# Designing an antibody Fv against a nucleoside phosphorylase

The target was pyrimidine/purine nucleoside phosphorylase from Anaeromyxobacter sp.: MNDRPRPCSNPAMLKHNTYFEGGVQSVGFERNGRRHTVGVVDAGEFHFATDAAERMTVVSGELWAKLPGEAAFRPFASGTVFEVPAKSGFEVKALAPAAYLCEFL

The starting antibody Fv was: VH: QVQLVQSGAEVKKPGASVKVSCKASGYTFTDYFINWVRQAPGQGLEWMGDIFPATDYKQYDKKFQGRVTMTRDTSISTAYMELSRLRSDDTAVYYCARFGLIMVGSSNEMVWGQGTTVTVSS VL: DIQMTQSPSFLSASVGDRVTITCRASQGVSGFLAWYQQKPEKAPKRLIYAASYLASGVPSRFSGSGSGTEFTLTISSLQPEDFATYYCQQLLSDPYTFGQGTKLEIK

In silico complex, binder last:
Amino acid sequence: MNDRPRPCSNPAMLKHNTYFEGGVQSVGFERNGRRHTVGVVDAGEFHFATDAAERMTVVSGELWAKLPGEAAFRPFASGTVFEVPAKSGFEVKALAPAAYLCEFL
Amino acid sequence: QVQLVQSGAEVKKPGASVKVSCKASGYTFTDYFINWVRQAPGQGLEWMGDIFPATDYKQYDKKFQGRVTMTRDTSISTAYMELSRLRSDDTAVYYCARFGLIMVGSSNEMVWGQGTTVTVSS
Amino acid sequence: DIQMTQSPSFLSASVGDRVTITCRASQGVSGFLAWYQQKPEKAPKRLIYAASYLASGVPSRFSGSGSGTEFTLTISSLQPEDFATYYCQQLLSDPYTFGQGTKLEIK
């Protein structure tokens, strides 16, 4: 039941996502018909599968990513971007919390 | 408490296969990599590969190319490592390990199974 | 593949000694290095992760340092329970290789 006495429909309500026992958290939204998430990766290591292709922009901090077909993690500092193909995935390591924008392409 | 419990010791002949199980408890099995590491008698540790149970993403050291398969059954929180076409130099203790998050909290600590001895002899 | 070379392979020391074990990577691994302790017939135990961070429950006499290709594990005052074999492992590039080990024995 949506929050009563709050409005029964709240289409502007943001969607919060939690993954990996809280090690990754994000908020999703749509813009120009394209799904986005803004999230934080805590220090740790993770694997993300992709359905749609994704563009990852590091907003704050640094993420180390091992992309499809690569054997090594590469650093992505704040302001840098990487893309992952559809129906694929990537590994992430973070030595400290880092923030990102994910665009689903 | 986080635990990894492995299947019992195996004795195999050359050319056979072995499948070692690793049952996880005390944490969300799907959220962490499971690594497989072996140690031959009197020798050091050797990374074999890993699997991410949520996505079934896996990677293997090319040294085991074509001989190793890592799988999981998320319904029973169990990972498996199968090694085929066994040779005498595959005699080792085989460990599973949860290589957890790099840092924070006891629930994020690295955990090892007790090891499974596999002996390959004629 | 990145090769990890430890030195020394074997070390004899007395309780109370300061012990340093080194690990060299054939290629830079940034800070993605871990140190492990293994006692006979037991699974390894992680001591240090990310080159210099002490794992939970590990005594403060253990410390790690280094980056890139050269790393050290230091035990500031050796205790009877510290006699074991020590391994480093790089976690930057698969296969995630271990060093050959350093056996630390009582003098």

Antibody residues carry the prefix H: (heavy chain) or L: (light chain), and unprefixed residues belong to the target. Numbering is sequential along each chain. Every structure and outcome here was computed, and binding was never measured.

The site spanned several strands and adjoining loops. The heavy chain covered Phe20 and Glu21, the stretch from Ala43 to Ala49, and Glu91. The light chain lay against Trp64, Ala71 to Phe73, and Leu95, with polar links to Lys66 and Lys93. Each candidate was built on, and compared with, the best design so far, called the working design.

## Candidate 1: H:D31H, H:F33K and H:L101W

Together, H:D31H, H:F33K and H:L101W probably ranked worse, and they were dropped. In CDR-H1, H:His31 lost the aspartate's hydrogen bond to the Glu21 backbone, while H:Lys33 gave up Phe46 and formed a salt bridge with Glu91. In CDR-H3, H:Trp101 spread across Phe20, Glu21, Gly23 and Gly44 to Phe46, where leucine had touched only Gly44. The antibody shifted and H:Thr28 lost Glu21, though no single substitution could be blamed.

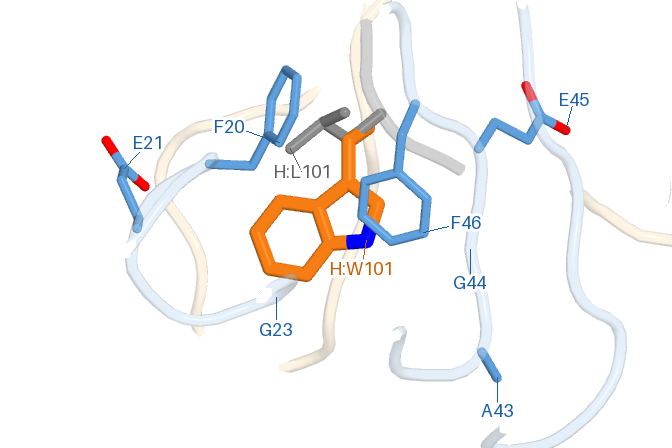
H:L101W near Phe20, Glu21 and Gly44 to Phe46, with the old binder laid onto the new pose, the old side chain gray, the new one orange and target residues blue. These views use one predicted model apiece and draw its polar contacts as dashes; only those that persist from model to model count as bonds in the text.

## Candidate 2: H:I102S, H:M103R and L:S93N

The combination of H:I102S, H:M103R and L:S93N outperformed the start in silico and became the working design. In CDR-H3, H:Ser102 gave up isoleucine's contact with Gly44, while H:Arg103 stayed against Ala43 and added a salt bridge to Asp42. In CDR-L3, L:Asn93 kept Ala72 and hydrogen-bonded to the Phe73 backbone, although its neighbors lost backbone bonds to that loop. The new polar contacts may have outweighed the losses, but the credit belongs to the set.

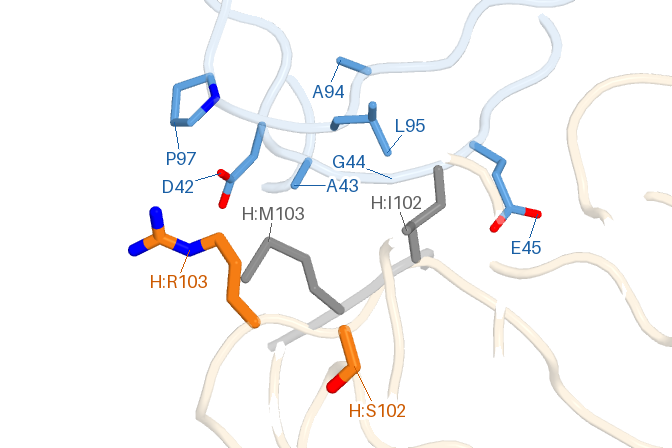
H:M103R and H:I102S beside Asp42, Ala43, Gly44 and Leu95.

## Candidate 3: H:F33K

On its own, H:F33K ranked worse and was discarded. The phenylalanine had rested against Glu45, Phe46, His47 and Glu91. Lysine kept His47 and paired with Glu91 but left the other two, and H:Thr28 again lost Glu21. Here, a salt bridge apparently could not repay the lost contacts.

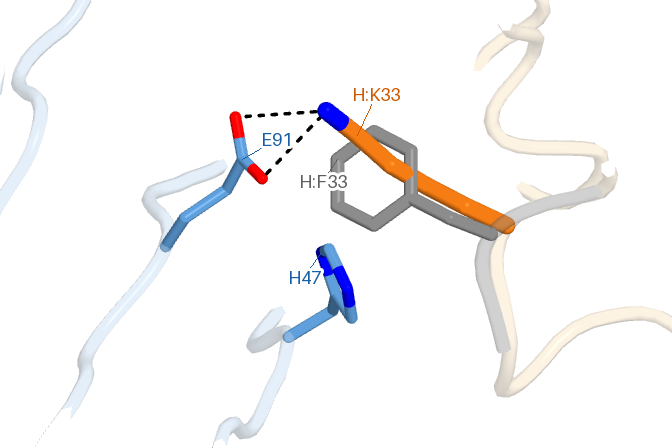
H:F33K with His47 and Glu91, the old binder laid onto the new pose.

## Candidate 4: H:D31Y, H:F33N and H:L101R

H:D31Y, H:F33N and H:L101R were predicted to be tolerated as a group, without earning a place in the working design. H:Tyr31 removed a negative charge near Glu21, H:Asn33 traded broad aromatic packing for a hydrogen bond to His47, and H:Arg101 reached the Phe20 backbone. Meanwhile, H:Phe52 lost Phe20 and H:Thr55 lost His47, so gains and losses may have canceled.

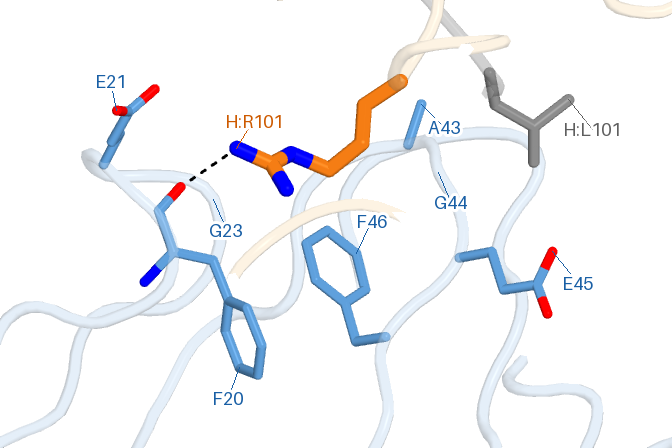
H:L101R among Phe20, Gly44 and Phe46, the old binder laid onto the new pose.

## Candidate 5: L:L92Y

L:L92Y underperformed in silico and was set aside. This CDR-L3 leucine had touched both Trp64 and Phe73. Tyrosine kept Trp64 and the backbone hydrogen bond to Lys93 but lost Phe73, and across the interface H:Thr28 parted from Glu21. The larger, rigid ring may have changed how the antibody sat.

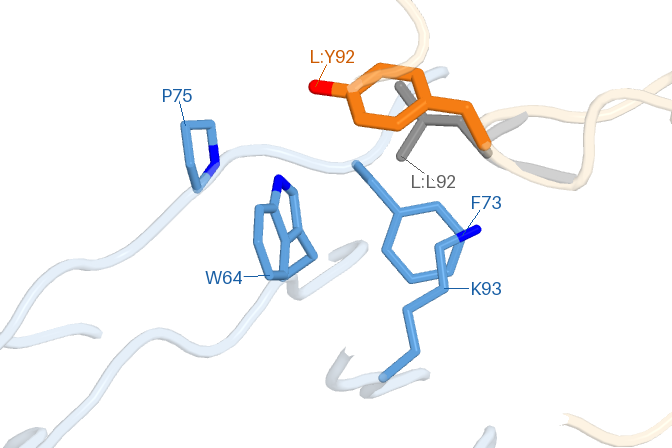
L:L92Y beside Trp64, Phe73 and Lys93.

## Candidate 6: H:D31S

H:D31S was predicted to be advantageous and was carried forward. Aspartate had hydrogen-bonded to the Glu21 backbone while holding its own negative charge close to that acidic side chain. Serine gave up the bond but stayed against Phe20. Relief from repulsion is the likely explanation: a residue can make a hydrogen bond and still be a net cost.

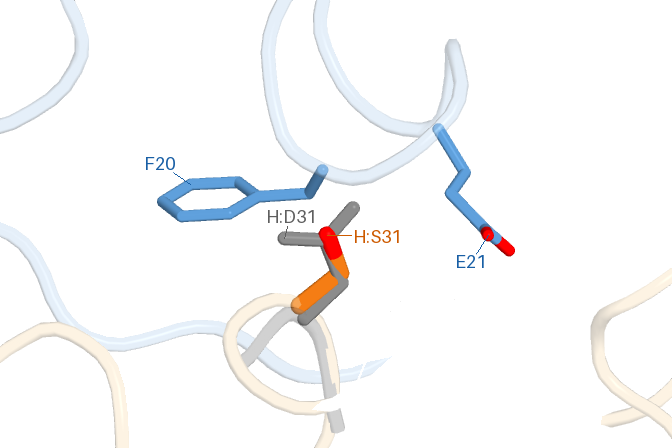
H:D31S next to Phe20 and Glu21.

## Candidate 7: L:G31R

L:G31R left the ranking essentially unchanged and was not kept. Like glycine, arginine at this CDR-L1 position only grazed Leu95, and its charge found no partner on the target.

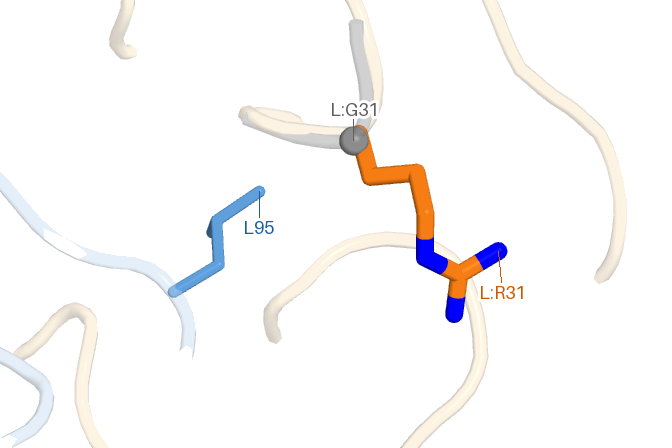
L:G31R near Leu95.

## Candidate 8: H:S31I

With H:S31I the design ranked worse, so serine stayed. Isoleucine touched Glu21 as well as Phe20, but H:Phe33 and H:Phe52 both lost Phe46, and H:Gln59 lost its hydrogen bond to Glu91. A branched, nonpolar side chain here may have unsettled the neighboring packing.

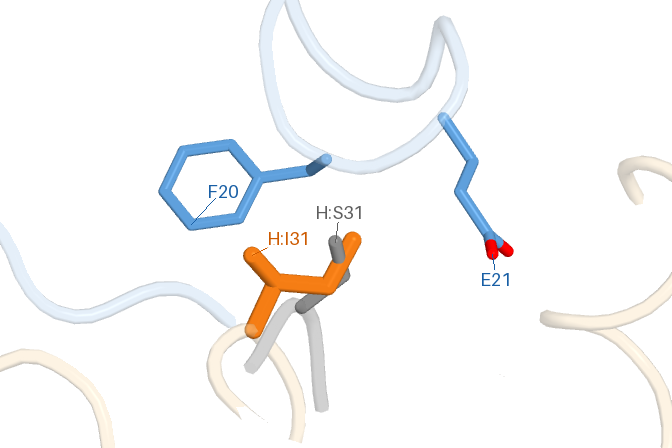
H:S31I with Phe20 and Glu21.

## Candidate 9: H:Q59M, L:G31L and L:L92Q

Combining H:Q59M, L:G31L and L:L92Q was predicted to be tolerated, and the working design stood. In CDR-H2, H:Met59 could not make glutamine's hydrogen bonds to Lys66 and Glu91. L:Leu31 settled against Leu95, perhaps compensating, while L:Gln92 preserved the Trp64 contact and the backbone bond to Lys93.

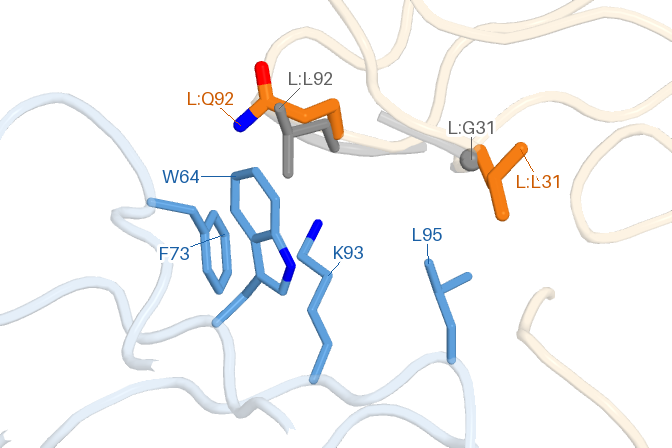
L:L92Q and L:G31L with Trp64, Phe73, Lys93 and Leu95.

## Candidate 10: H:L101A

H:L101A ranked about level with the working design and was not adopted. Leucine had leaned on Gly44 and Leu95, whereas alanine only brushed Ala43 to Glu45. H:Arg103 lost its salt bridge, but H:Ser102 and H:Ser106 gained hydrogen bonds to Ala43 and Glu21 respectively, suggesting that CDR-H3 had other ways to engage.

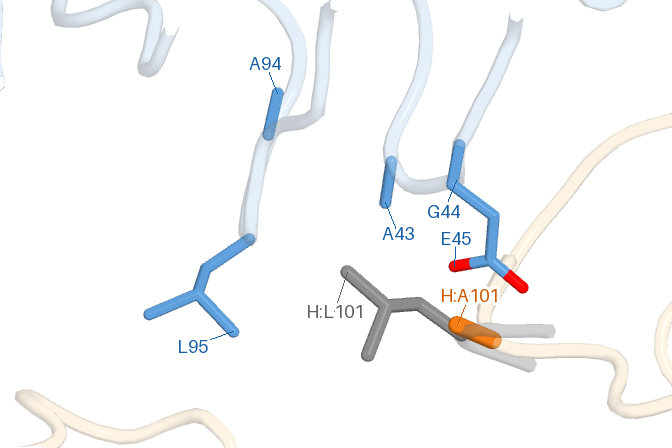
H:L101A near Ala43, Gly44, Glu45 and Leu95.

## Candidate 11: H:F52S

H:F52S was predicted to be tolerated but was not retained. The CDR-H2 ring had contacted Phe20, Phe46 and His47, while serine scarcely reached His47. H:Phe33 picked up His47 and lost Glu91. The contacts do not explain why removing so much packing cost so little.

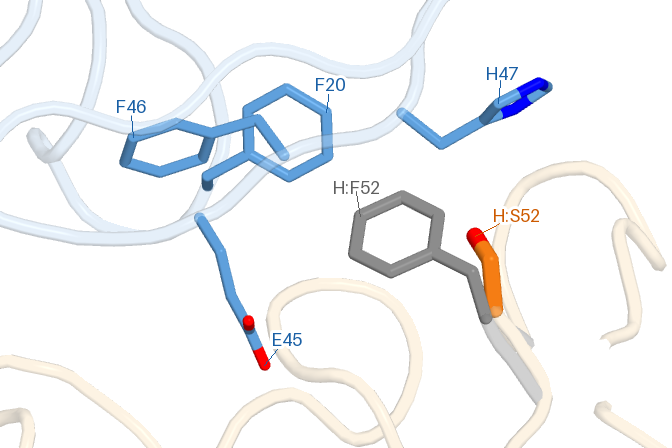
H:F52S facing Phe20, Phe46 and His47.

## Candidate 12: L:A55S

L:A55S made no appreciable difference in silico, and alanine stayed. Neither side chain at this CDR-L2 position made lasting contact with the target.

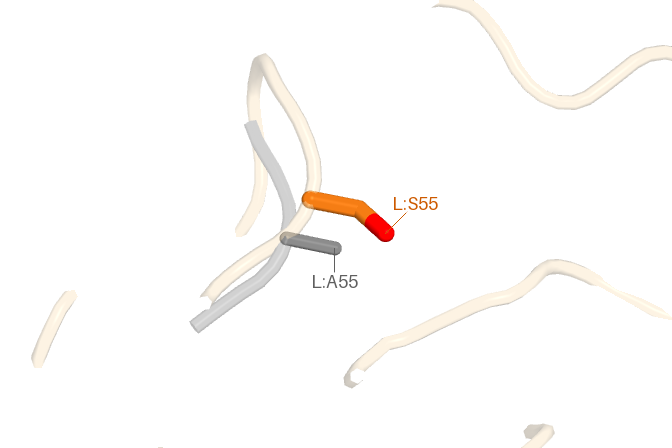
L:A55S, with no target residue close enough to draw.

## Candidate 13: H:F33K

Tried again with H:Ser31 in place, H:F33K ranked about the same as the working design and was left out. Lysine lost the ring's contact with Phe46 but formed salt bridges to both Glu45 and Glu91. This time H:Thr28 held on to Glu21. Either difference might explain the milder result than in candidate 3.

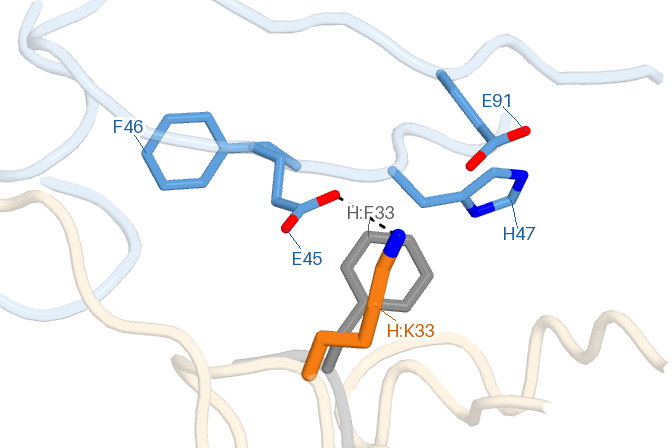
H:F33K among Glu45, Phe46, His47 and Glu91.

## Candidate 14: H:Y32R

The prediction for H:Y32R was neutral, so tyrosine remained. It had lain against Glu21 and hydrogen-bonded to it. Arginine instead bonded to the Phe20 backbone and touched Phe46, seemingly an even exchange despite a lost hydrogen bond between H:Thr28 and Glu21.

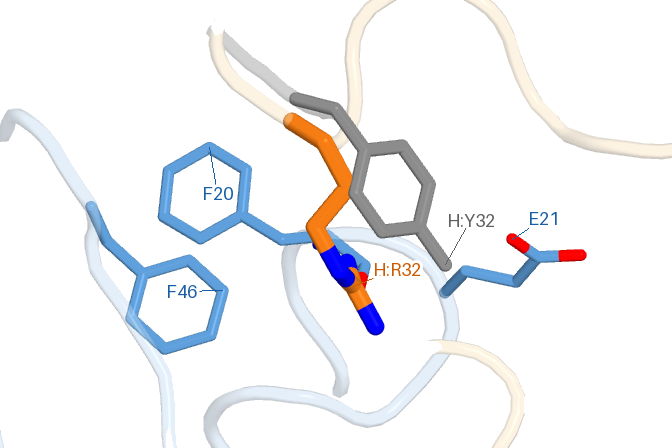
H:Y32R near Phe20, Glu21 and Phe46.

## Candidate 15: L:N93M

L:N93M was tolerated in silico but went no further. Methionine lost asparagine's hydrogen bond to the Phe73 backbone and lay along Ala71 and Ala72, while H:Arg103 switched its salt bridge from Asp42 to Glu21. The Phe73 bond thus appeared replaceable.

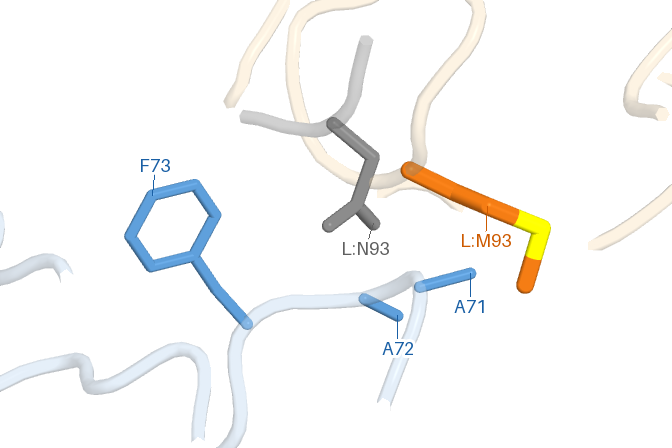
L:N93M alongside Ala71, Ala72 and Phe73.

## Candidate 16: H:T55R

H:T55R was predicted to be damaging and was rejected. The CDR-H2 threonine had hydrogen-bonded to His47. Arginine lost that bond and stretched to the target's N-terminus, bonding to the Asn2 backbone and pairing with Asp3. H:Phe33 and H:Phe52 both came off Phe46, so peripheral contacts may have been gained at the expense of central ones.

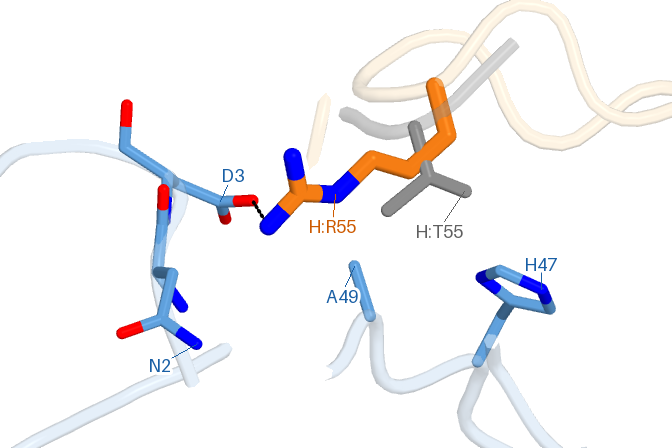
H:T55R with Asn2, Asp3, His47 and Ala49.

## Candidate 17: H:Y57K, H:G100H and L:N93D

The set of H:Y57K, H:G100H and L:N93D underperformed in silico and was dropped. Despite its complementary charge, H:Lys57 lost tyrosine's packing and hydrogen bond with Glu91, and H:Phe33 and H:Gln59 lost that residue too. H:His100 found no stable partner where glycine had skimmed Glu45, and L:Asp93 kept asparagine's contacts. Disruption around Glu91 is a plausible cause, though none of these substitutions was tested alone.

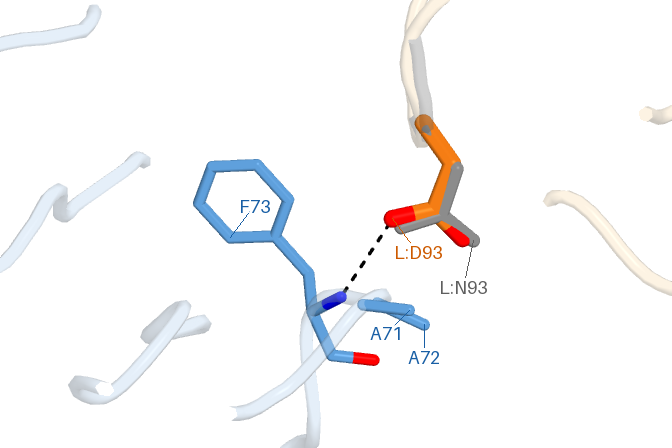
L:N93D beside Ala71, Ala72 and Phe73.

## Candidate 18: H:S107R

H:S107R ranked slightly better and joined the working design. The CDR-H3 serine had hardly reached Glu21. Arginine lay across Glu21 and Gly23, formed a salt bridge with Asp42 and hydrogen-bonded to the Ala43 backbone. Its length and charge probably suited this acidic patch. In the resulting design H:Arg103 bonded to the Leu95 backbone and no longer paired with Asp42, which may be why the gain was small.

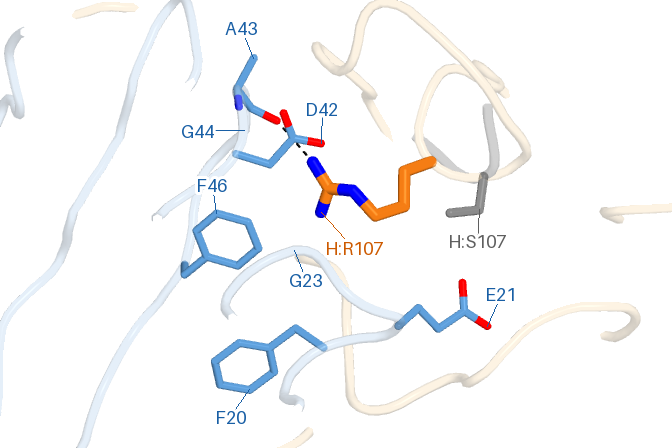
H:S107R among Glu21, Gly23, Asp42 and Ala43.

## Candidate 19: L:A55S

Repeated on the new working design, L:A55S again ranked about the same and was not kept. Serine, like alanine, had no steady hold on the target, and the contact changes in CDR-H3 had no evident net effect.

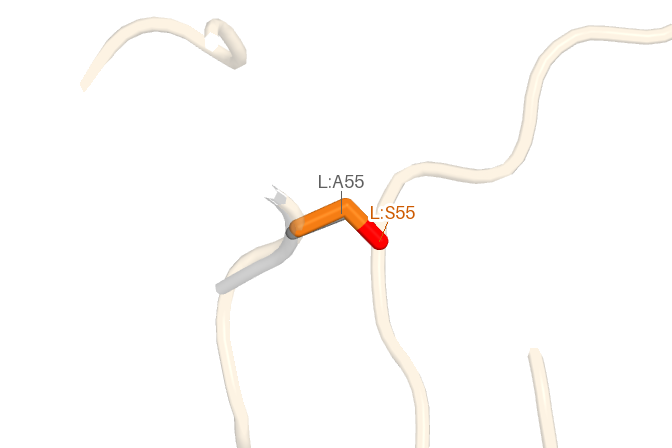
L:A55S, too far from the target for any of its residues to be drawn.

## The resulting design

Candidate 18 was the best overall and ranked far better than the start. It carried H:D31S, H:I102S, H:M103R, H:S107R and L:S93N.

Its sequence was: VH: QVQLVQSGAEVKKPGASVKVSCKASGYTFTSYFINWVRQAPGQGLEWMGDIFPATDYKQYDKKFQGRVTMTRDTSISTAYMELSRLRSDDTAVYYCARFGLSRVGSRNEMVWGQGTTVTVSS VL: DIQMTQSPSFLSASVGDRVTITCRASQGVSGFLAWYQQKPEKAPKRLIYAASYLASGVPSRFSGSGSGTEFTLTISSLQPEDFATYYCQQLLNDPYTFGQGTKLEIK

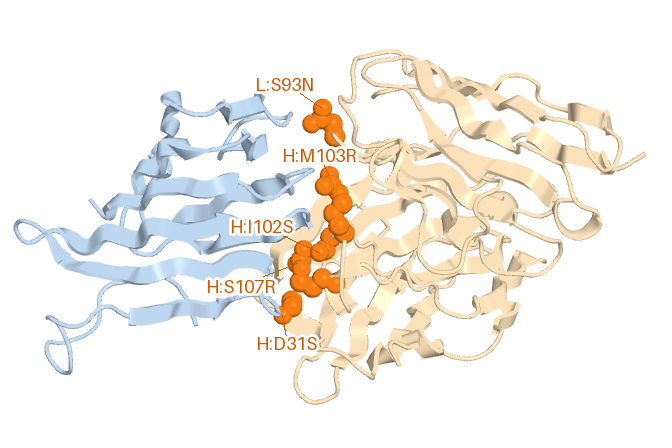
The final complex, with the target pale blue, the antibody pale orange and side chains that differ from the start as orange spheres.

## What this target wants from a binder

The predictions favor a small, neutral residue such as H:Ser31 against Phe20, with H:Thr28 and H:Tyr32 hydrogen-bonding to Glu21. They modestly favor a long, positive side chain, H:Arg107, reaching Asp42. H:Ser102, H:Arg103 and L:Asn93 were favored as a set.

In the center, the modeled interface rests on aromatic packing from H:Phe33, H:Phe52 and H:Tyr57 around Phe46, His47 and Glu91, supported by hydrogen bonds from H:Thr55, H:Tyr57 and H:Gln59. On the light chain, nonpolar L:Phe32 and L:Leu92 cover Trp64, acidic L:Asp94 pairs with Lys66, and the CDR-L3 backbone and L:Tyr96 hold Lys93. Not every contact appeared essential, since H:Tyr32, H:Phe52, H:Leu101 and L:Asn93 each tolerated a replacement.

The predictions argue against aspartate or isoleucine in place of H:Ser31, arginine in place of H:Thr55, and tyrosine in place of L:Leu92. Lysine in place of H:Phe33 was neutral at best. Although much of this site is acidic, a new salt bridge was not enough to improve a design that gave up its packing against Phe46.